User: The target is a DUF6881 domain-containing protein from Archangiaceae: MRYSAVRWLHPGQDFPVLLLSEHDDAGWEQRKVDVYRDGRVGFADAQEAHETQLACVRIPGLDDVAKEMAFDPTVLTREEFEHHWARRKSGGTDYWKSVLRSHGRTPGP

The starting binder is a nanobody: QLQLVESGGGLVQAGGSMRLSCAASRNIDFMTVGWHRQAPGKQRELVAKIIGDRTYYADSVKGRFTISRDNTKNTVYLQMNSLKVEDTAVYYCAAMDASTEQVYWGQGTQVTVSS

Where do they meet?

Reply: The site spans target residues D63 to T74, which run from a helix through a loop into a strand, along with R7 to P11 and the tail from H103 onward. Numbering is sequential along each chain, with no antibody scheme. All structures and outcomes here are computed rather than measured.

User: Call the best design so far the parent. Binder Y56, in CDR2, touches target A66 and hydrogen-bonds to D72 and the P73 backbone. Would Y56S strengthen binding?

Reply: No, it is predicted to weaken instead. The variant has no reliable pose, but serine is probably too short to cover the surface the ring does.

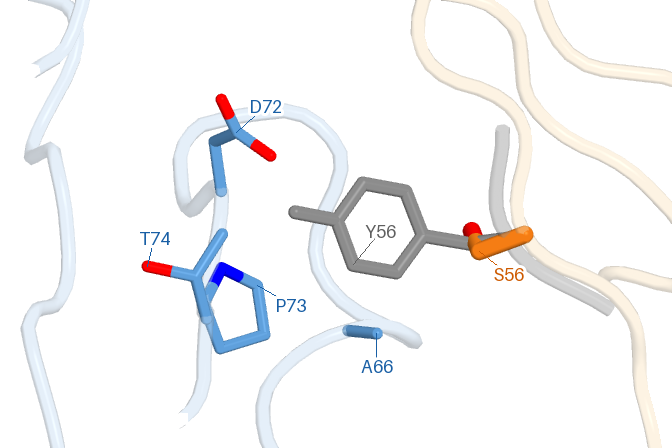
Y56S, with the old side chain in gray, the new one in orange, and target A66, D72, P73 and T74 in blue. Here and below, any dashes link polar atoms that lie close in one sampled model; the text follows the consensus of the predictions, so the two can differ.

User: Binder R54, also in CDR2, forms a salt bridge with target D72, touches T74 and hydrogen-bonds to the H103 backbone. Assuming R54L, is binding predicted to drop?

Reply: Yes, sharply, and the binder's placement becomes uncertain. Leucine cannot pair with D72, a loss that likely outweighs any relief from removing a positive charge near target R7.

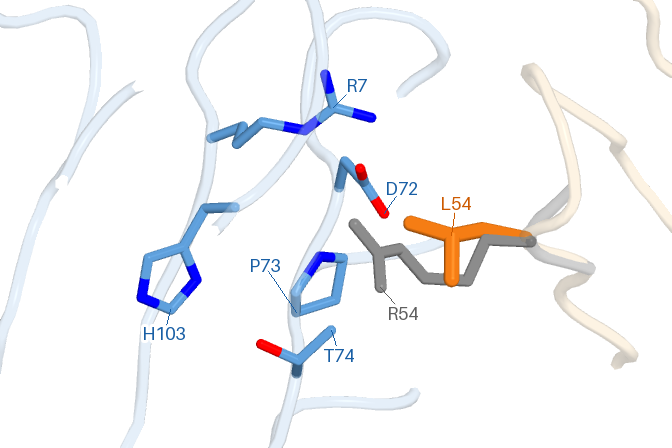
R54L laid onto the parent's pose, with target R7, D72, T74 and H103.

User: Give me a call on Y56T, replacing the ring against target A66, D72 and P73: keep, cut, or indifferent?

Reply: Cut; predicted binding worsens, with no dependable pose. Threonine retains a hydroxyl but, like serine, presumably lacks the reach.

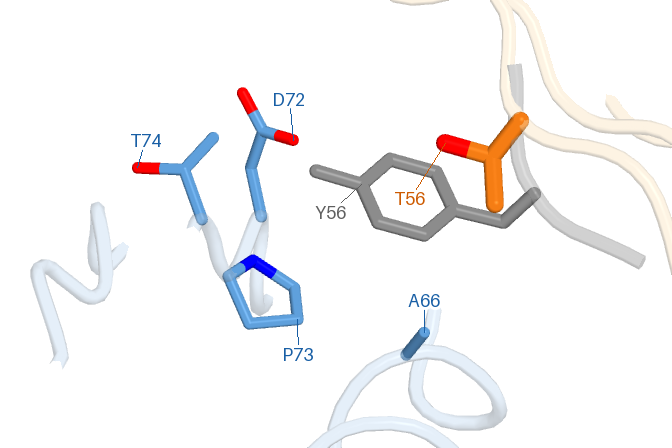
Y56T beside target A66, D72, P73 and T74.

User: Binder K49, in CDR2, touches target M69 and hydrogen-bonds to the backbone of A66, E68 and F71. Up, down, or flat after K49M?

Reply: Far down in the prediction, with no clear binding arrangement. Methionine has similar length but lacks the ammonium group that appears to anchor those backbone carbonyls.

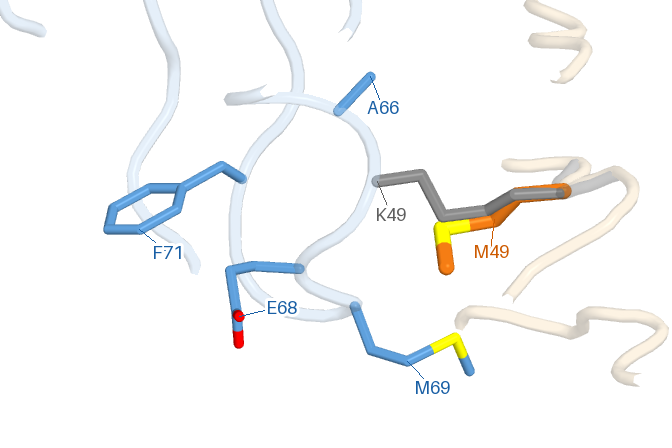
K49M laid onto the parent's pose, with target A66, E68, M69 and F71.

User: Binder I51, in CDR2, rests against target L9 and D72. Does I51W give the target a stronger partner than the parent?

Reply: No, a much weaker one is predicted. No trustworthy pose emerges; the indole may be too large for this space.

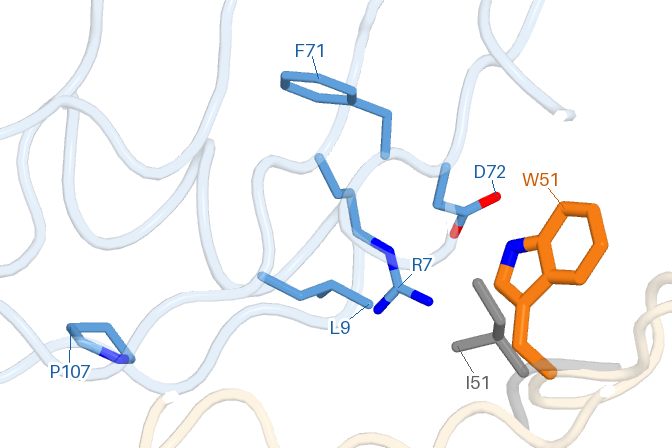
I51W among target R7, L9, F71 and D72.

User: With Y56R, again replacing the tyrosine on target A66, D72 and P73, does the binder become less sticky?

Reply: Yes, it is modelled as less sticky, and its position is unresolved. Since a long cation and two small hydroxyl side chains all fall short, the aromatic shape probably matters.

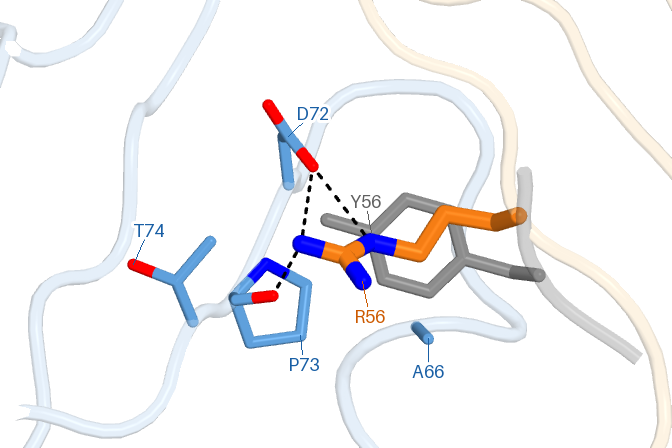
Y56R near target A66, D72, P73 and T74.

User: If the binder carried I51L, where isoleucine meets target L9 and D72, would binding get stronger?

Reply: No, it is expected to stay about the same, so the parent stands. Leucine touches the same two residues, suggesting that a medium aliphatic side chain suffices. Binder K49 loses contact with target M69, and binder Y56 with target D72, at no evident cost.

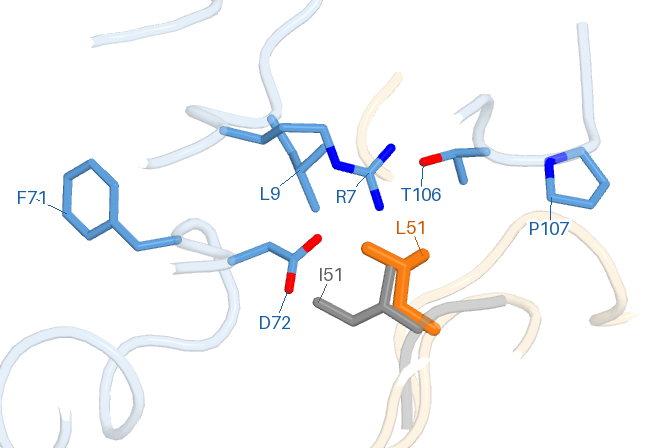
I51L among target R7, L9, F71 and D72.

User: Binder F30, in CDR1, lies against target G108. Assume F30D is introduced. Is binding predicted to drop?

Reply: No, it is predicted to rise, and this variant becomes the parent. Binder D30 makes no persistent target contact, while binder R54 and S99 lose packing against target D72 and P109, respectively. These contacts do not explain the gain, though an acid may suit nearby target R105.

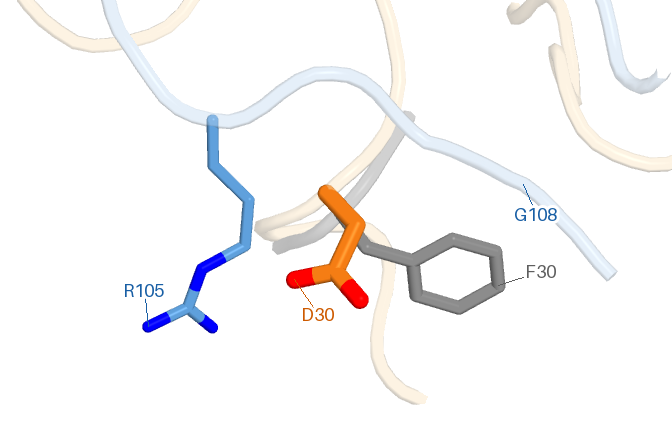
F30D with target R105 and G108.

User: Binder S99, in CDR3, only grazes target P11. Keep, cut, or indifferent on S99W?

Reply: Cut; computed binding worsens greatly, leaving no reliable pose. Losing so faint a contact hardly explains that; tryptophan may crowd the target or distort CDR3.

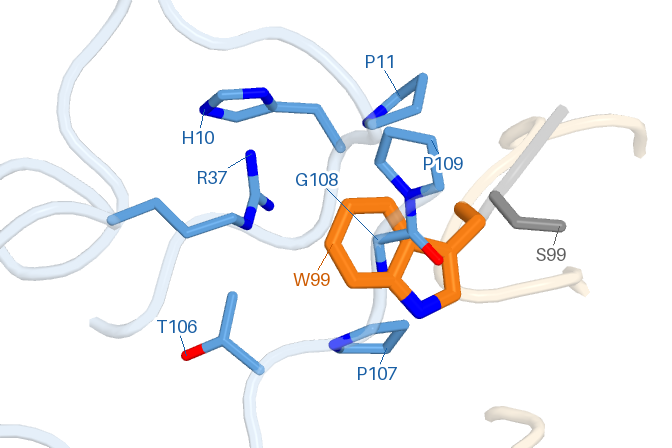
S99W laid onto the parent's pose, with target H10, P11, P107 and P109.

User: Binder M96, in CDR3, nestles against target L9, M69 and A70. Up, down, or flat after M96N?

Reply: Down, by prediction. Asparagine still touches M69 and adds a hydrogen bond to its backbone, but loses L9 and A70. The bond apparently cannot repay that lost hydrophobic contact.

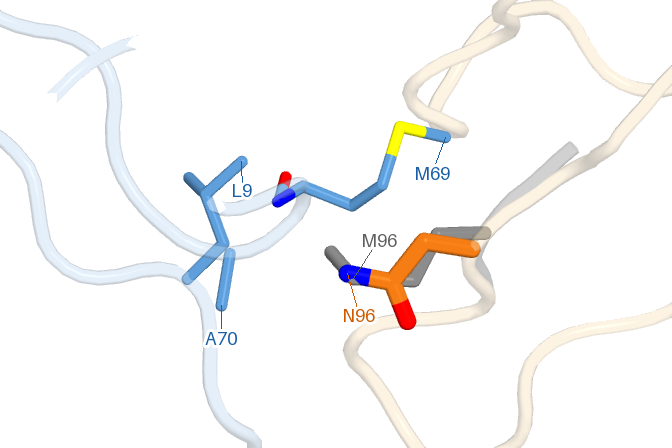
M96N beside target L9, M69 and A70.

User: Binder T32, in CDR1, sits against target M69. Does T32L make a stronger partner than the parent?

Reply: No, the prediction is a far weaker one, with uncertain placement. Leucine adds bulk and removes a hydroxyl, and either could be responsible.

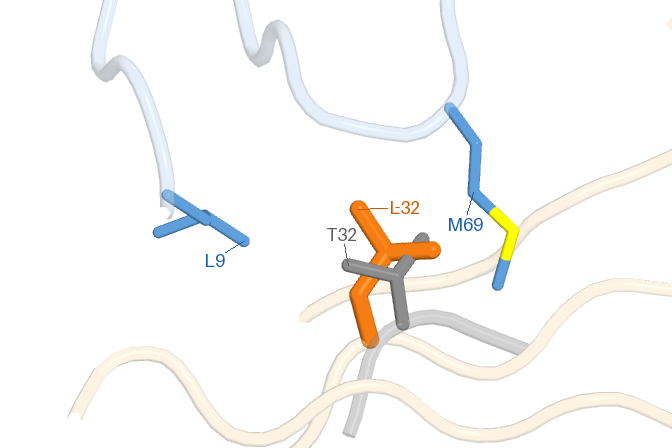
T32L next to target L9 and M69.

User: With M96Y, replacing the methionine on target L9, M69 and A70, does the binder become less sticky?

Reply: No, it is predicted to become much stickier, and M96Y joins F30D in the parent. Tyrosine keeps all three contacts and hydrogen-bonds to the L9 backbone, while binder K49 gains packing against target A66. Unlike asparagine, tyrosine adds a bond while still covering the hydrophobic patch, which likely explains the difference.

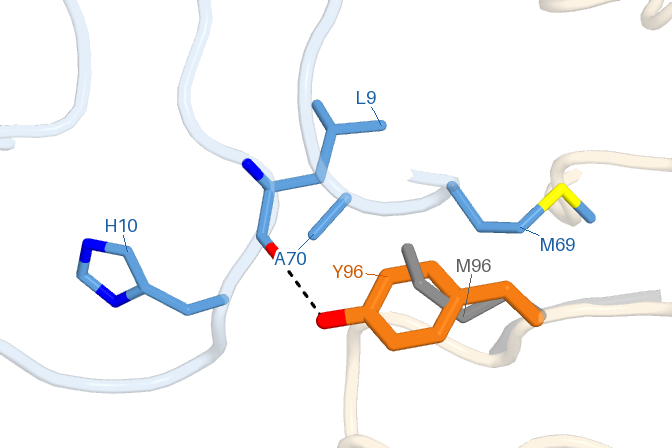
M96Y with target L9, H10, M69 and A70.

User: Binder A98, in CDR3, now touches only target L9. Would A98E strengthen binding?

Reply: No, modelled binding stays about the same, and the parent is unchanged. Glutamate contacts target L9 and H10, hydrogen-bonds to the H10 backbone, and forms salt bridges with R37 and R105. The cost of desolvating a charge may offset these, as may binder R54 losing its bond to target H103.

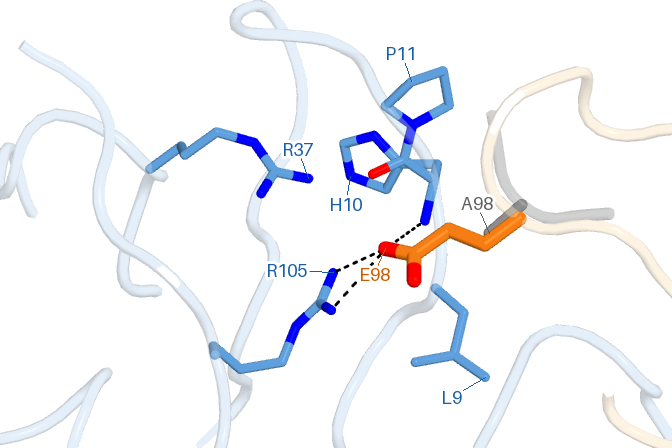
A98E among target L9, H10, R37 and R105.

User: Assume A98W instead replaces that alanine beside target L9. Is binding predicted to drop?

Reply: No, it is predicted to rise, so A98W enters the parent. Tryptophan reaches both L9 and P107 on the target, plausibly burying more nonpolar surface.

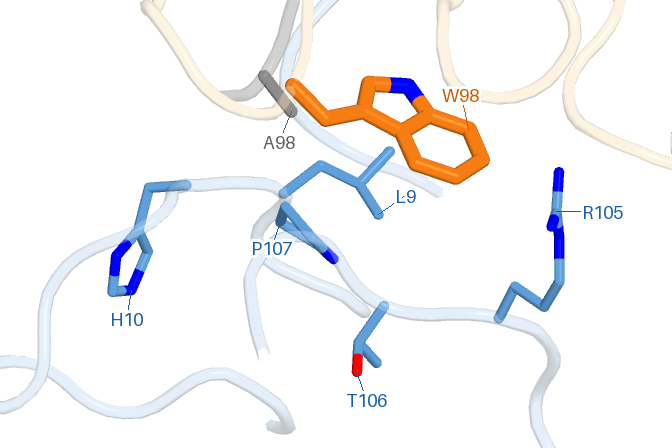
A98W among target L9, H10, R105 and P107.

User: Give me a call on W98H, replacing the indole that spans target L9 and P107: keep, cut, or indifferent?

Reply: Cut; predicted binding worsens. Histidine retains L9 but loses P107, and the parent's salt bridge between binder D30 and target R105 also disappears. The smaller ring may hold the target's tail less well.

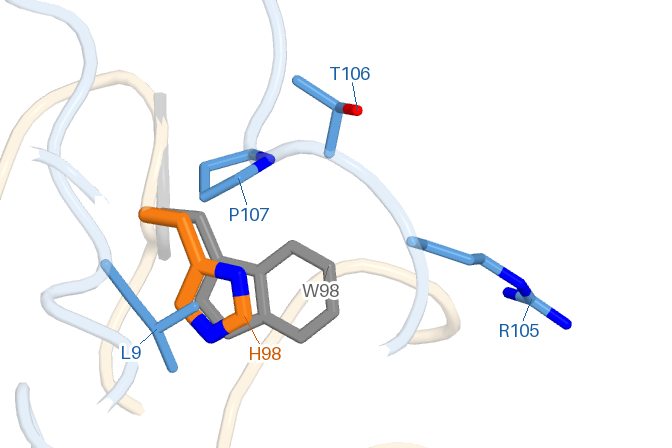
W98H with target L9, R105, T106 and P107.

User: In this parent, binder T32 touches target M69 and hydrogen-bonds to its backbone. Up, down, or flat after T32W?

Reply: Predicted binding is far down. Tryptophan contacts target L9 and M69 through D72, and binder W98 gains target H10, but the backbone bond goes, as does binder K49's contact with target M69. Together with T32L, this suggests the position needs a small, hydrogen-bonding side chain.

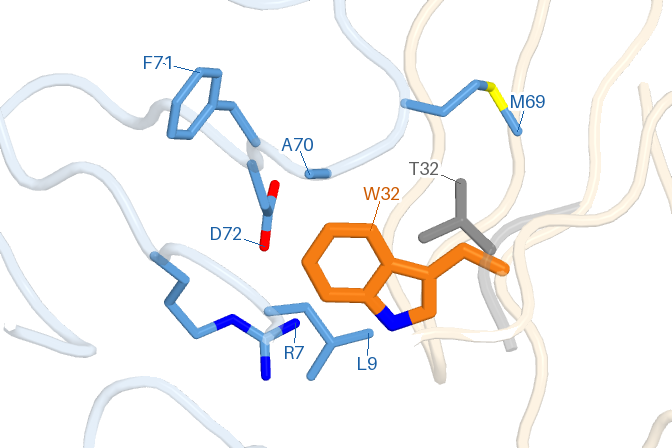
T32W among target L9, M69, A70, F71 and D72.

User: Which variant ranks highest overall?

Reply: F30D+M96Y+A98W, predicted to bind far better than the start, with a confidently modelled interface: QLQLVESGGGLVQAGGSMRLSCAASRNIDDMTVGWHRQAPGKQRELVAKIIGDRTYYADSVKGRFTISRDNTKNTVYLQMNSLKVEDTAVYYCAAYDWSTEQVYWGQGTQVTVSS

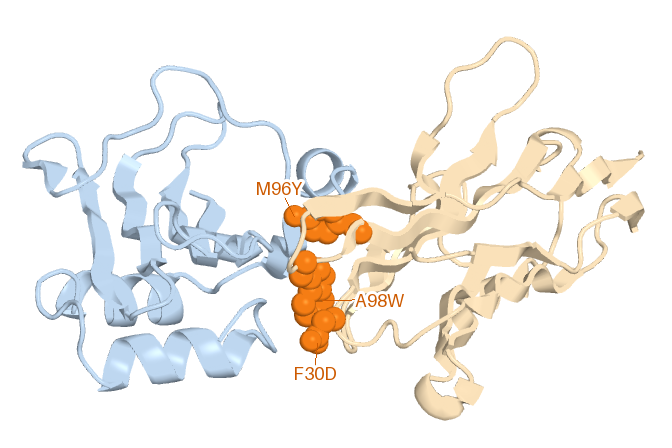
The final complex, with the target in pale blue, the binder in pale orange and the F30D+M96Y+A98W side chains as orange spheres.

User: What does this target want from a binder?

Reply: The predictions favor two positive anchors: binder K49 against the target backbone at A66, E68 and F71, and binder R54 paired with target D72. They favor aromatics in CDR3, with Y96 covering target L9, M69 and A70, and W98 bridging target L9 and P107.

Binder position 30 does better with aspartate, which pairs with target R105 in the final model. Binder position 51 accepts isoleucine or leucine, 32 prefers threonine, and 56 prefers tyrosine, although its only contact in the final model is target A66.

The predictions disfavor extra bulk at binder position 32, tryptophan at 51 or 99, nonpolar replacements for the anchors, and trading hydrophobic coverage at 96 for a hydrogen bond.